# A minibinder for a bacterial DUF5680 domain-containing protein

The target is a bacterial DUF5680 domain-containing protein, possibly a single domain of it: MDKKLIEFLIKAKRKTYAGKGSETASSREKSHDLVYRENNFMYYDTYLGVEKFAGEEALWIADNPYWSMNYIGRVTGENFNVDFLKEALLNVPFGKPFRGSEKYEDGSYEYKCSINGNFDWFQGKEIISFCGKEVYECYFHGGLIK

The starting binder: VSRMSRRSRGILARLMARIRRFFARVMRRLPGRSRRERREIRASYRQYQAAESALEAAFYARLAGLEVTDEEEEAVEEAEQ

Folding the sequences together gives this model.
Amino acid sequence: MDKKLIEFLIKAKRKTYAGKGSETASSREKSHDLVYRENNFMYYDTYLGVEKFAGEEALWIADNPYWSMNYIGRVTGENFNVDFLKEALLNVPFGKPFRGSEKYEDGSYEYKCSINGNFDWFQGKEIISFCGKEVYECYFHGGLIK
Amino acid sequence: VSRMSRRSRGILARLMARIRRFFARVMRRLPGRSRRERREIRASYRQYQAAESALEAAFYARLAGLEVTDEEEEAVEEAEQ
Repeated sequence: MDKKLIEFLIKAKRKTYAGKGSETASSREKSHDLVYRENNFMYYDTYLGVEKFAGEEALWIADNPYWSMNYIGRVTGENFNVDFLKEALLNVPFGKPFRGSEKYEDGSYEYKCSINGNFDWFQGKEIISFCGKEVYECYFHGGLIK
Repeated sequence: VSRMSRRSRGILARLMARIRRFFARVMRRLPGRSRRERREIRASYRQYQAAESALEAAFYARLAGLEVTDEEEEAVEEAEQ
């Protein structure tokens, strides 16, 4: 695992969606796009939808696609809080730099994330519960692009 | 990490102490930072507190703004091998 690339990826995630970063121009009709560049690394996140959504985060090294993660999710109950989701995503861990940490809580909200695999090839699911009842789910998978 | 040199072990120990003091200072000054900065620093601090290795601890300190010297980086890398 390239430590400088993972450091960049986590910084990029914190500067874009999770950190309430500004969007750039849409790449597809009505997409929400966010980009972050540093040295020869580029991070790009694009997604469609709001309450039900699908998207992709990807990394380039020296203009070559290197890694990606596709995700699809939905709000499944009342009281979903997008700010809580963004806070959970700010806790993205070094060892599994995909979504949030394995667990994160704030008040009545609980975030859980489970992952199978590693940076090279992985799949996972994150869930948010409010007062013990699921209000959000998202499935994701990804790995190296060659 | 039985192959880590005596010098590198000393550098690593001093770095870990420096990281601890860094977060103590940063956490005291949170009220003077922007809302976004406070959120990011708190996230890094929480992950530092949960870190299971010197590599993870140093990583989250760097995200929070601690500068790490080349010598310190070498010591962290040696500890990982």

All structures and binding changes here are predictions from a computational model, not measurements.

Trial 1. With L12->Y + E40->L + E77->R, the binder is more likely to bind than the starting design, by the model. E40, in its second helix, only grazes target R14 and K15; leucine rests against target L90 and makes a backbone hydrogen bond to R14. Binder R46 also gains a salt bridge to target E87. Position 12 has no lasting target contact, and R77 lies near the like-charged target K4, so the new nonpolar contact is the likeliest cause, though it is not isolated here. This variant becomes the baseline, the design on which further mutations are made.

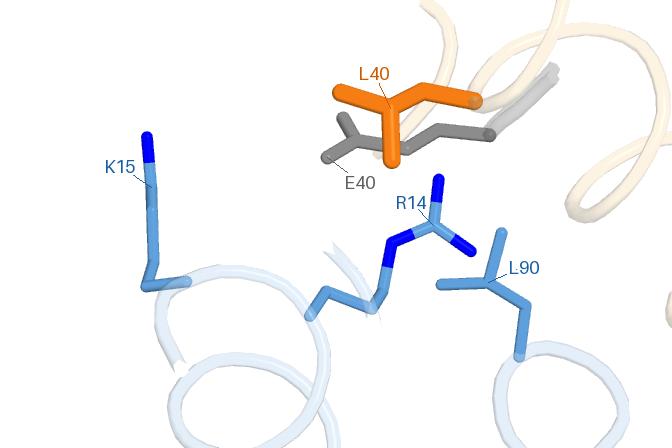
E40->L beside target R14, K15 and L90, with the old side chain gray, the new one orange and target residues blue. Dashes in these pictures mark polar contacts in a single prediction; the text counts only contacts that most of the models share.

Trial 2. R35->K + R36->L + F59->Y + E73->P is predicted to be severely damaging. The model cannot place this variant reliably, so only the old contacts offer clues. Binder F59 lies against target E7, I10 and F94, R36 hydrogen-bonds to the backbone of target G19, and E73 pairs with target K4. An added hydroxyl may suit the partly nonpolar site poorly, and proline may distort helix 4, but no single mutation can be blamed. The baseline stands.

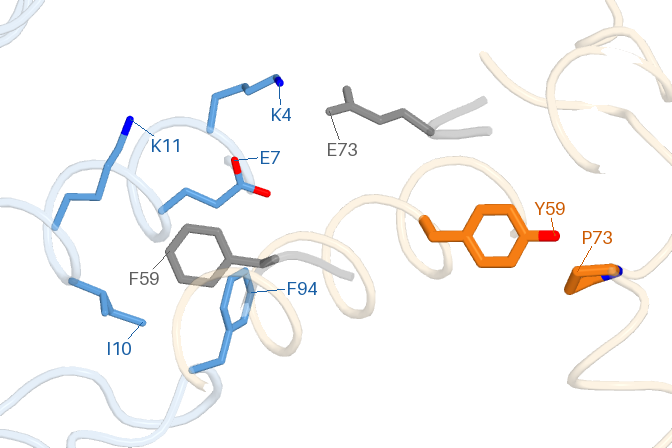
F59->Y + E73->P laid onto the earlier design's pose, with target K4, E7, I10, K11 and F94.

Trial 3. The model finds M16->L + S34->P + R36->E + E80->D advantageous. Binder position 36 gives up its hydrogen bond to target G19, but now presents a negative charge near target K20, albeit with little contact. In helix 4, D80 forms a salt bridge with target K3 that E80 did not, and R77 gains one with target E7. Positions 16 and 34 stay off the target. Better charge matching plausibly explains the gain, and all four mutations enter the baseline.

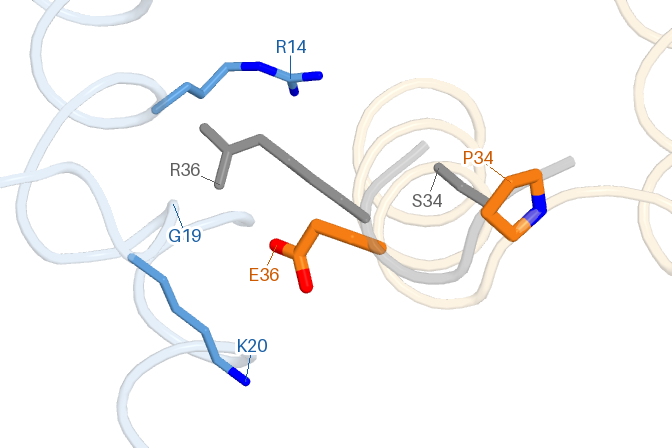
R36->E + S34->P, with target R14, G19 and K20.

Trial 4. A54->P is predicted to be tolerated, leaving binding about the same. Neither residue makes a steady contact with the target from this position in helix 3. The neighboring binder L55 loses touch with target F94, perhaps through a local backbone adjustment, at no evident cost. The proline is not kept.

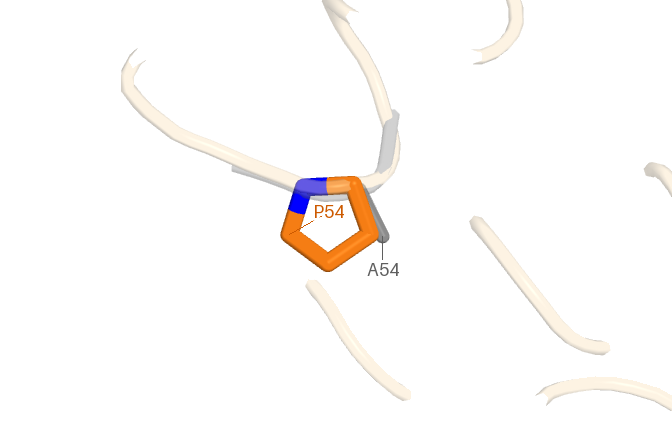
A54->P, with no target residue close enough to be drawn.

Trial 5. A54->P + F59->V + E73->Q leaves the design less likely to bind, by the model. Binder F59 spans target E7, I10 and F94, whereas the smaller valine reaches only E7. Binder R77 also loses its salt bridge to E7. Since the proline alone is tolerated and position 73 has no steady contact in either design, lost hydrophobic coverage at 59 is the probable cause. The baseline is unchanged.

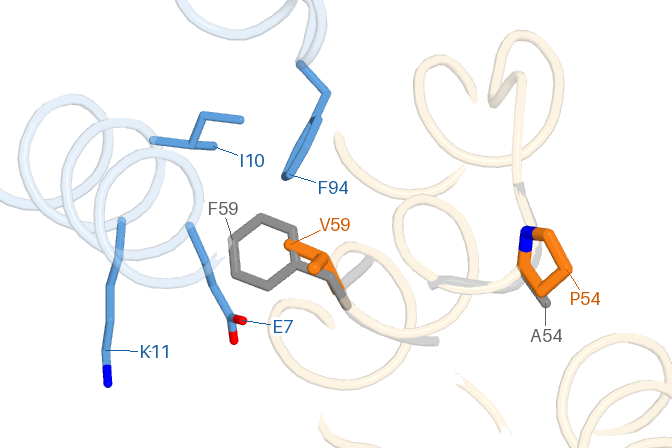
F59->V + A54->P, with target E7, I10, K11 and F94.

Trial 6. For Q47->L + E56->Y + L63->W, the prediction is severe damage, and no dependable binding arrangement emerges. In the baseline, binder Q47 hydrogen-bonds to target R14 and to the backbone of L90 and V92, which a leucine side chain cannot do. Binder E56 touches target F94, and L63 touches target K11 and R14, so larger rings might crowd both sites. These explanations cannot be separated, and the variant is dropped.

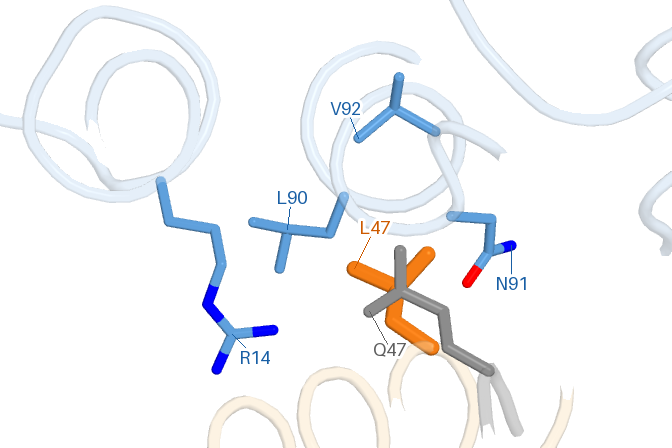
Q47->L laid onto the earlier design's pose, with target R14, L90, N91 and V92.

Trial 7. L55->Y makes the design more likely to bind, by the model. From helix 3, leucine already contacts target K3 and F94. Tyrosine keeps both and also reaches target E7, lying against it and forming a hydrogen bond. A ring with a polar tip appears well suited to this border between aromatic and charged surface. Binder Y60 gains a hydrogen bond to the backbone of target F94, while binder R77 loses its salt bridge to target E7. Y55 joins the baseline.

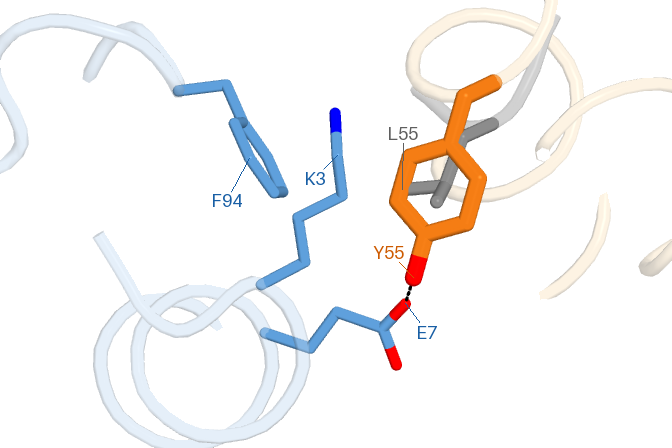
L55->Y, with target K3, E7 and F94.

Trial 8. A43->K + R46->K + E56->K is predicted to be highly damaging. Binder K43 gains a salt bridge to target E87 and a hydrogen bond to N91. However, binder R46 had supplied those same interactions while also touching target Y104, and K46 holds none of them. K56 loses contact with target F94, and binder Q47 loses its bond to the backbone of target V92. Keeping a positive charge at 46 apparently does not preserve the arginine's network in this combination. None of the mutations is kept.

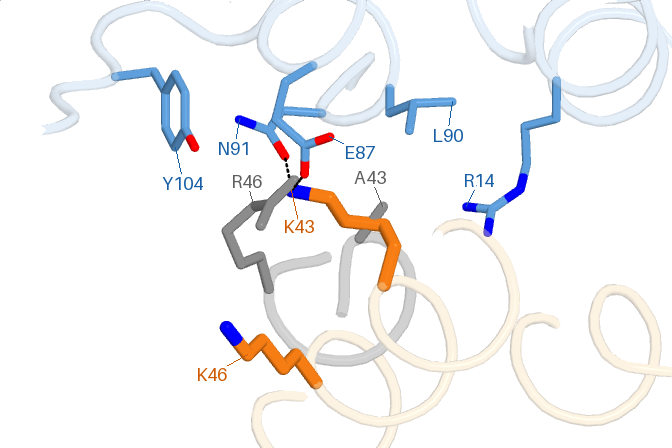
A43->K + R46->K, with target R14, E87, L90, N91 and Y104.

Trial 9. After L63->D, the design is far less likely to bind, by the model. The helix 3 leucine lies against target K11 and R14; aspartate exchanges that packing for a salt bridge with R14, and binder F59 loses contact with target F94. Lysine and arginine have long hydrocarbon stems, and covering them seems to matter more here than pairing with a charged tip. The baseline retains leucine.

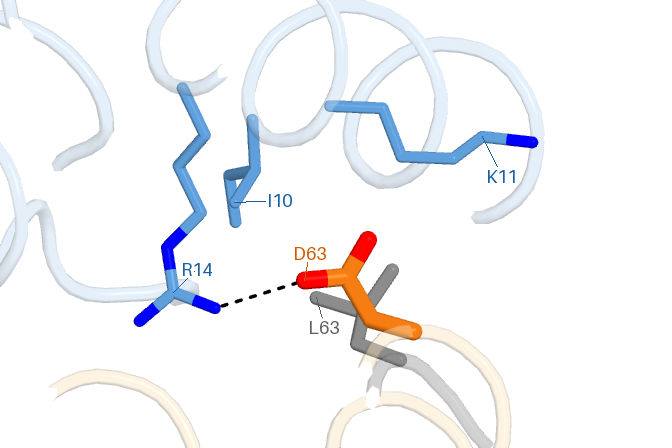
L63->D, with target I10, K11 and R14.

Trial 10. The model rates R39->F + E56->D + R77->K as strongly damaging. Binder R39 hydrogen-bonds to the backbone of target A18 and forms a salt bridge with E87. Phenylalanine touches target E87 and L90 but can make neither polar link. D56 gains a salt bridge with target K3, and K77 has no steady contact. The loss at 39 is a plausible cause, along with a lost hydrogen bond from binder Q47 to the backbone of target L90. The baseline stays.

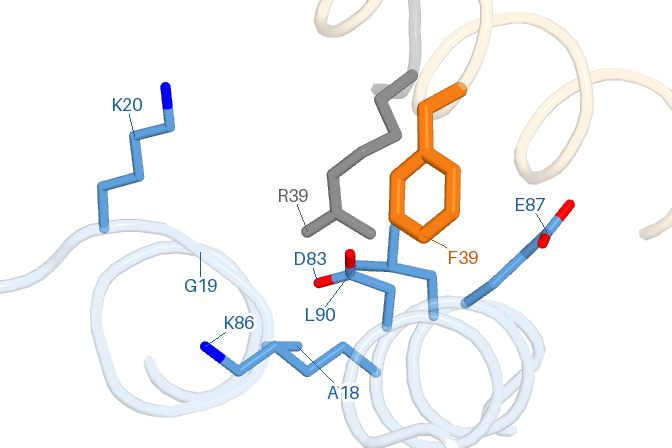
R39->F, with target residues including A18, K20, E87 and L90.

Trial 11. Y55->E is predicted to do severe damage and is not adopted. Glutamate forms a salt bridge with target K3, but it gives up the ring's packing against K3, E7 and F94 and sets a negative charge beside E7, formerly a hydrogen-bond partner. Binder F59 also slips off target F94. As at position 63, a new ion pair seems a poor exchange for a well-fitted side chain.

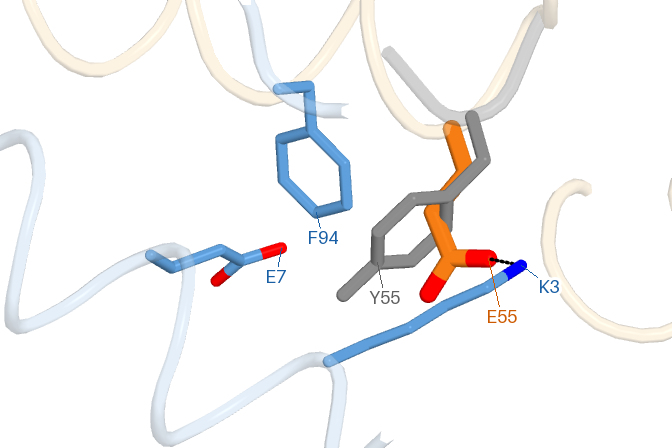
Y55->E, with target K3, E7 and F94.

Trial 12. By the model, S44->Y makes binding far less likely. The helix 2 serine hydrogen-bonds to target R14, and tyrosine does so too while adding packing, so the local contacts do not explain the result. Binder R39 and R46 lose packing against target K20 and E87, respectively, which may mean that the bulky ring shifts the helix. Serine remains in the baseline.

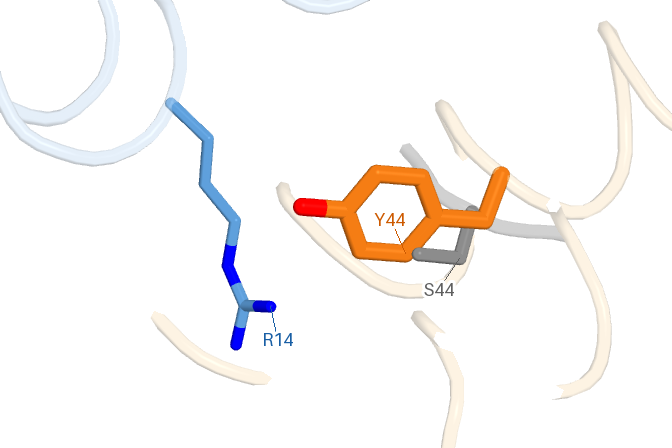
S44->Y, with target R14.

Trial 13. R20->K + L40->E + Y55->L + D80->E is heavily damaging in the prediction. Binder position 20 makes no steady contact, and the other mutations restore starting residues. E40 loses packing against target R14 and L90, though its backbone bonds to R14. L55 contacts only target K3, and E80 lacks the aspartate's salt bridge to that lysine. Losses across three helices probably add up, and the variant is set aside.

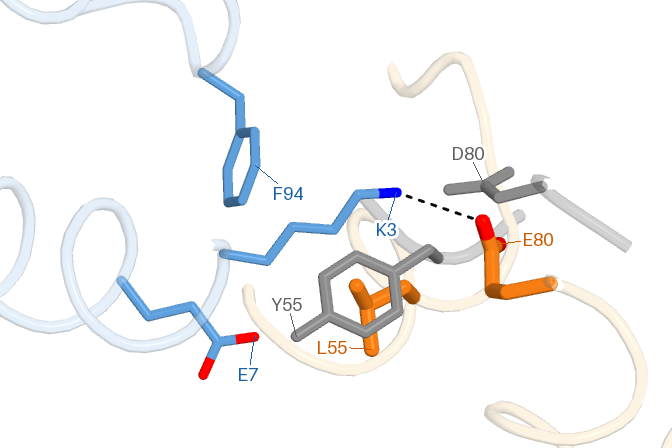
Y55->L + D80->E, with target K3, E7 and F94.

Trial 14. With E36->N + Y60->R + R62->E, the design is far less likely to bind, by the model, and its position on the target is uncertain. In the baseline, binder E36 pairs with target K20, R62 pairs with target E7, and Y60 hydrogen-bonds to the backbone of target F94. The mutations remove the charge at 36, reverse it at 62 and replace a ring with a cation at 60. Any of these could contribute, and none is carried forward.

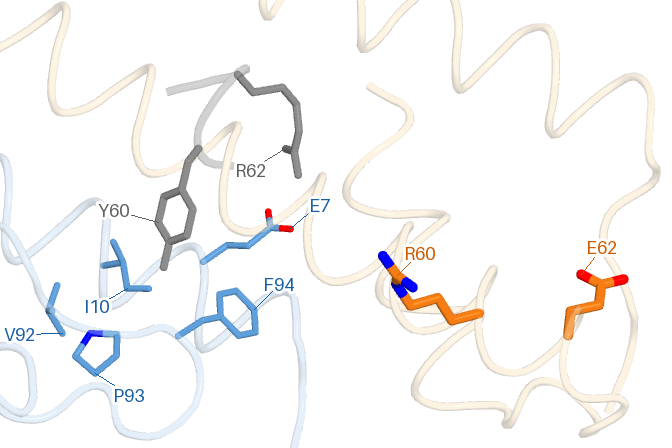
Y60->R + R62->E laid onto the earlier design's pose, with target E7, I10, V92, P93 and F94.

Trial 15. L40->E alone is predicted to be damaging. Where leucine sits against target R14 and L90, glutamate only brushes them, and binder R39 loses its hydrogen bond to the backbone of target A18. This reversal isolates a contribution from leucine, probably through nonpolar packing, and the baseline keeps it. The penalty is smaller than in trial 13, suggesting that the other mutations there also carry a cost.

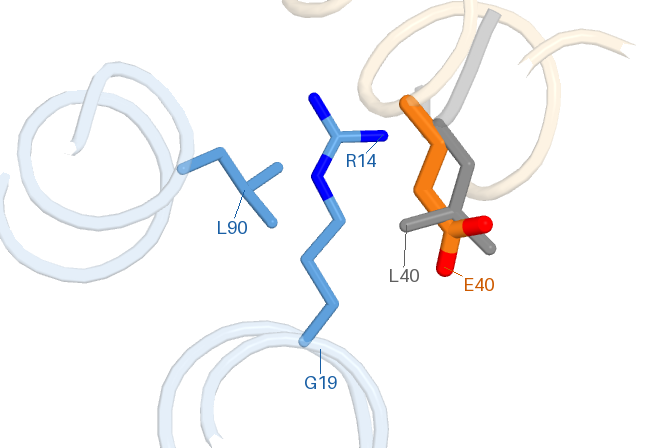
L40->E, with target R14, G19 and L90.

Trial 16. R46->Q + R62->D + L63->Y renders the design much less likely to bind, by the model. Q46 still hydrogen-bonds to target N91 but loses the salt bridge with E87 and the contact with Y104. D62 forfeits the salt bridge to target E7, and Y63 touches target R14 but no longer K11. New contacts from binder A43 and Q47 to target N91 apparently cannot compensate. The baseline holds.

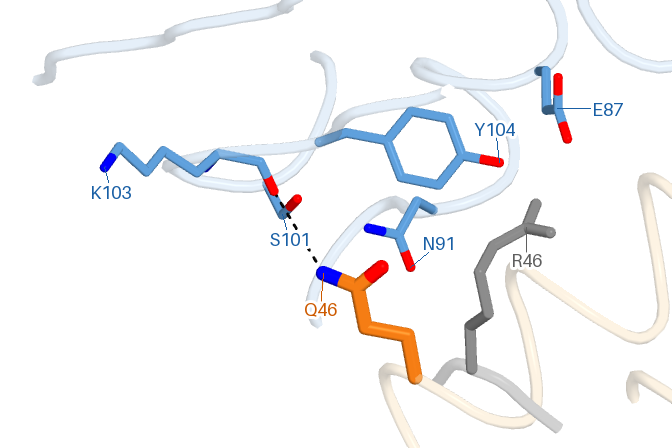
R46->Q, with target E87, N91, S101, K103 and Y104.

Trial 17. The model predicts that R77->W is tolerated, with essentially no change in binding. The helix 4 arginine sits near the like-charged target K4, whereas tryptophan leans against target K3. Removing a possible repulsion and adding a contact brings no clear benefit, which suggests that this position contributes little. Arginine is retained.

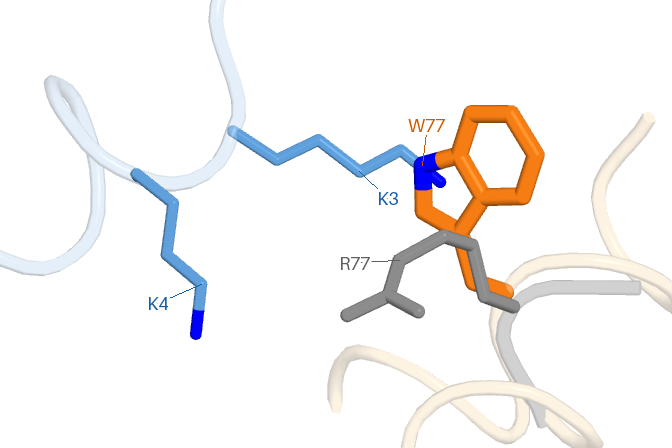
R77->W, with target K3 and K4.

The best design overall is the baseline from trial 7, which the model finds far more likely to bind than the start. It carries L12->Y + M16->L + S34->P + R36->E + E40->L + L55->Y + E77->R + E80->D.

Its sequence: VSRMSRRSRGIYARLLARIRRFFARVMRRLPGRPREERRLIRASYRQYQAAESAYEAAFYARLAGLEVTDEEEEAVREADQ

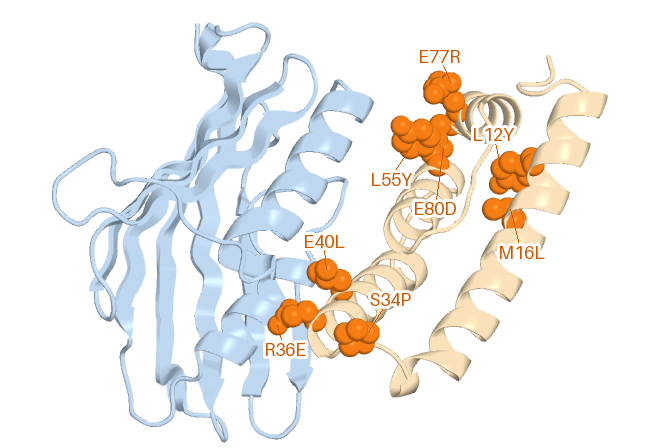
The whole final complex, with the target pale blue, the binder pale orange and side chains that differ from the start as orange spheres.

The predictions favor an interface carried by binder helices 2 and 3. Single mutations give the firmest evidence: leucine at 40 against target R14 and L90, a small hydrogen-bonding serine at 44 beside target R14, tyrosine at 55 across target K3, E7 and F94, and leucine at 63 over target K11 and R14.

Combined mutations suggest, less certainly, keeping phenylalanine at 59 against target I10 and F94, arginines at 39 and 46 around target E87, and glutamine at 47 for the backbone of target L90 and V92. The same caution applies to tyrosine at 60 for the backbone of target F94, arginine at 62 for target E7, and acidic residues at 36 and 80 for target K20 and K3, with aspartate the one that pairs at 80. Binder positions 54 and 77 tolerate proline and tryptophan, respectively. The predictions disfavor a bulky ring at 44 and acidic residues at 40, 55 or 63: although this target surface is rich in lysine and arginine, close packing at those positions is expected to be worth more than an opposite charge.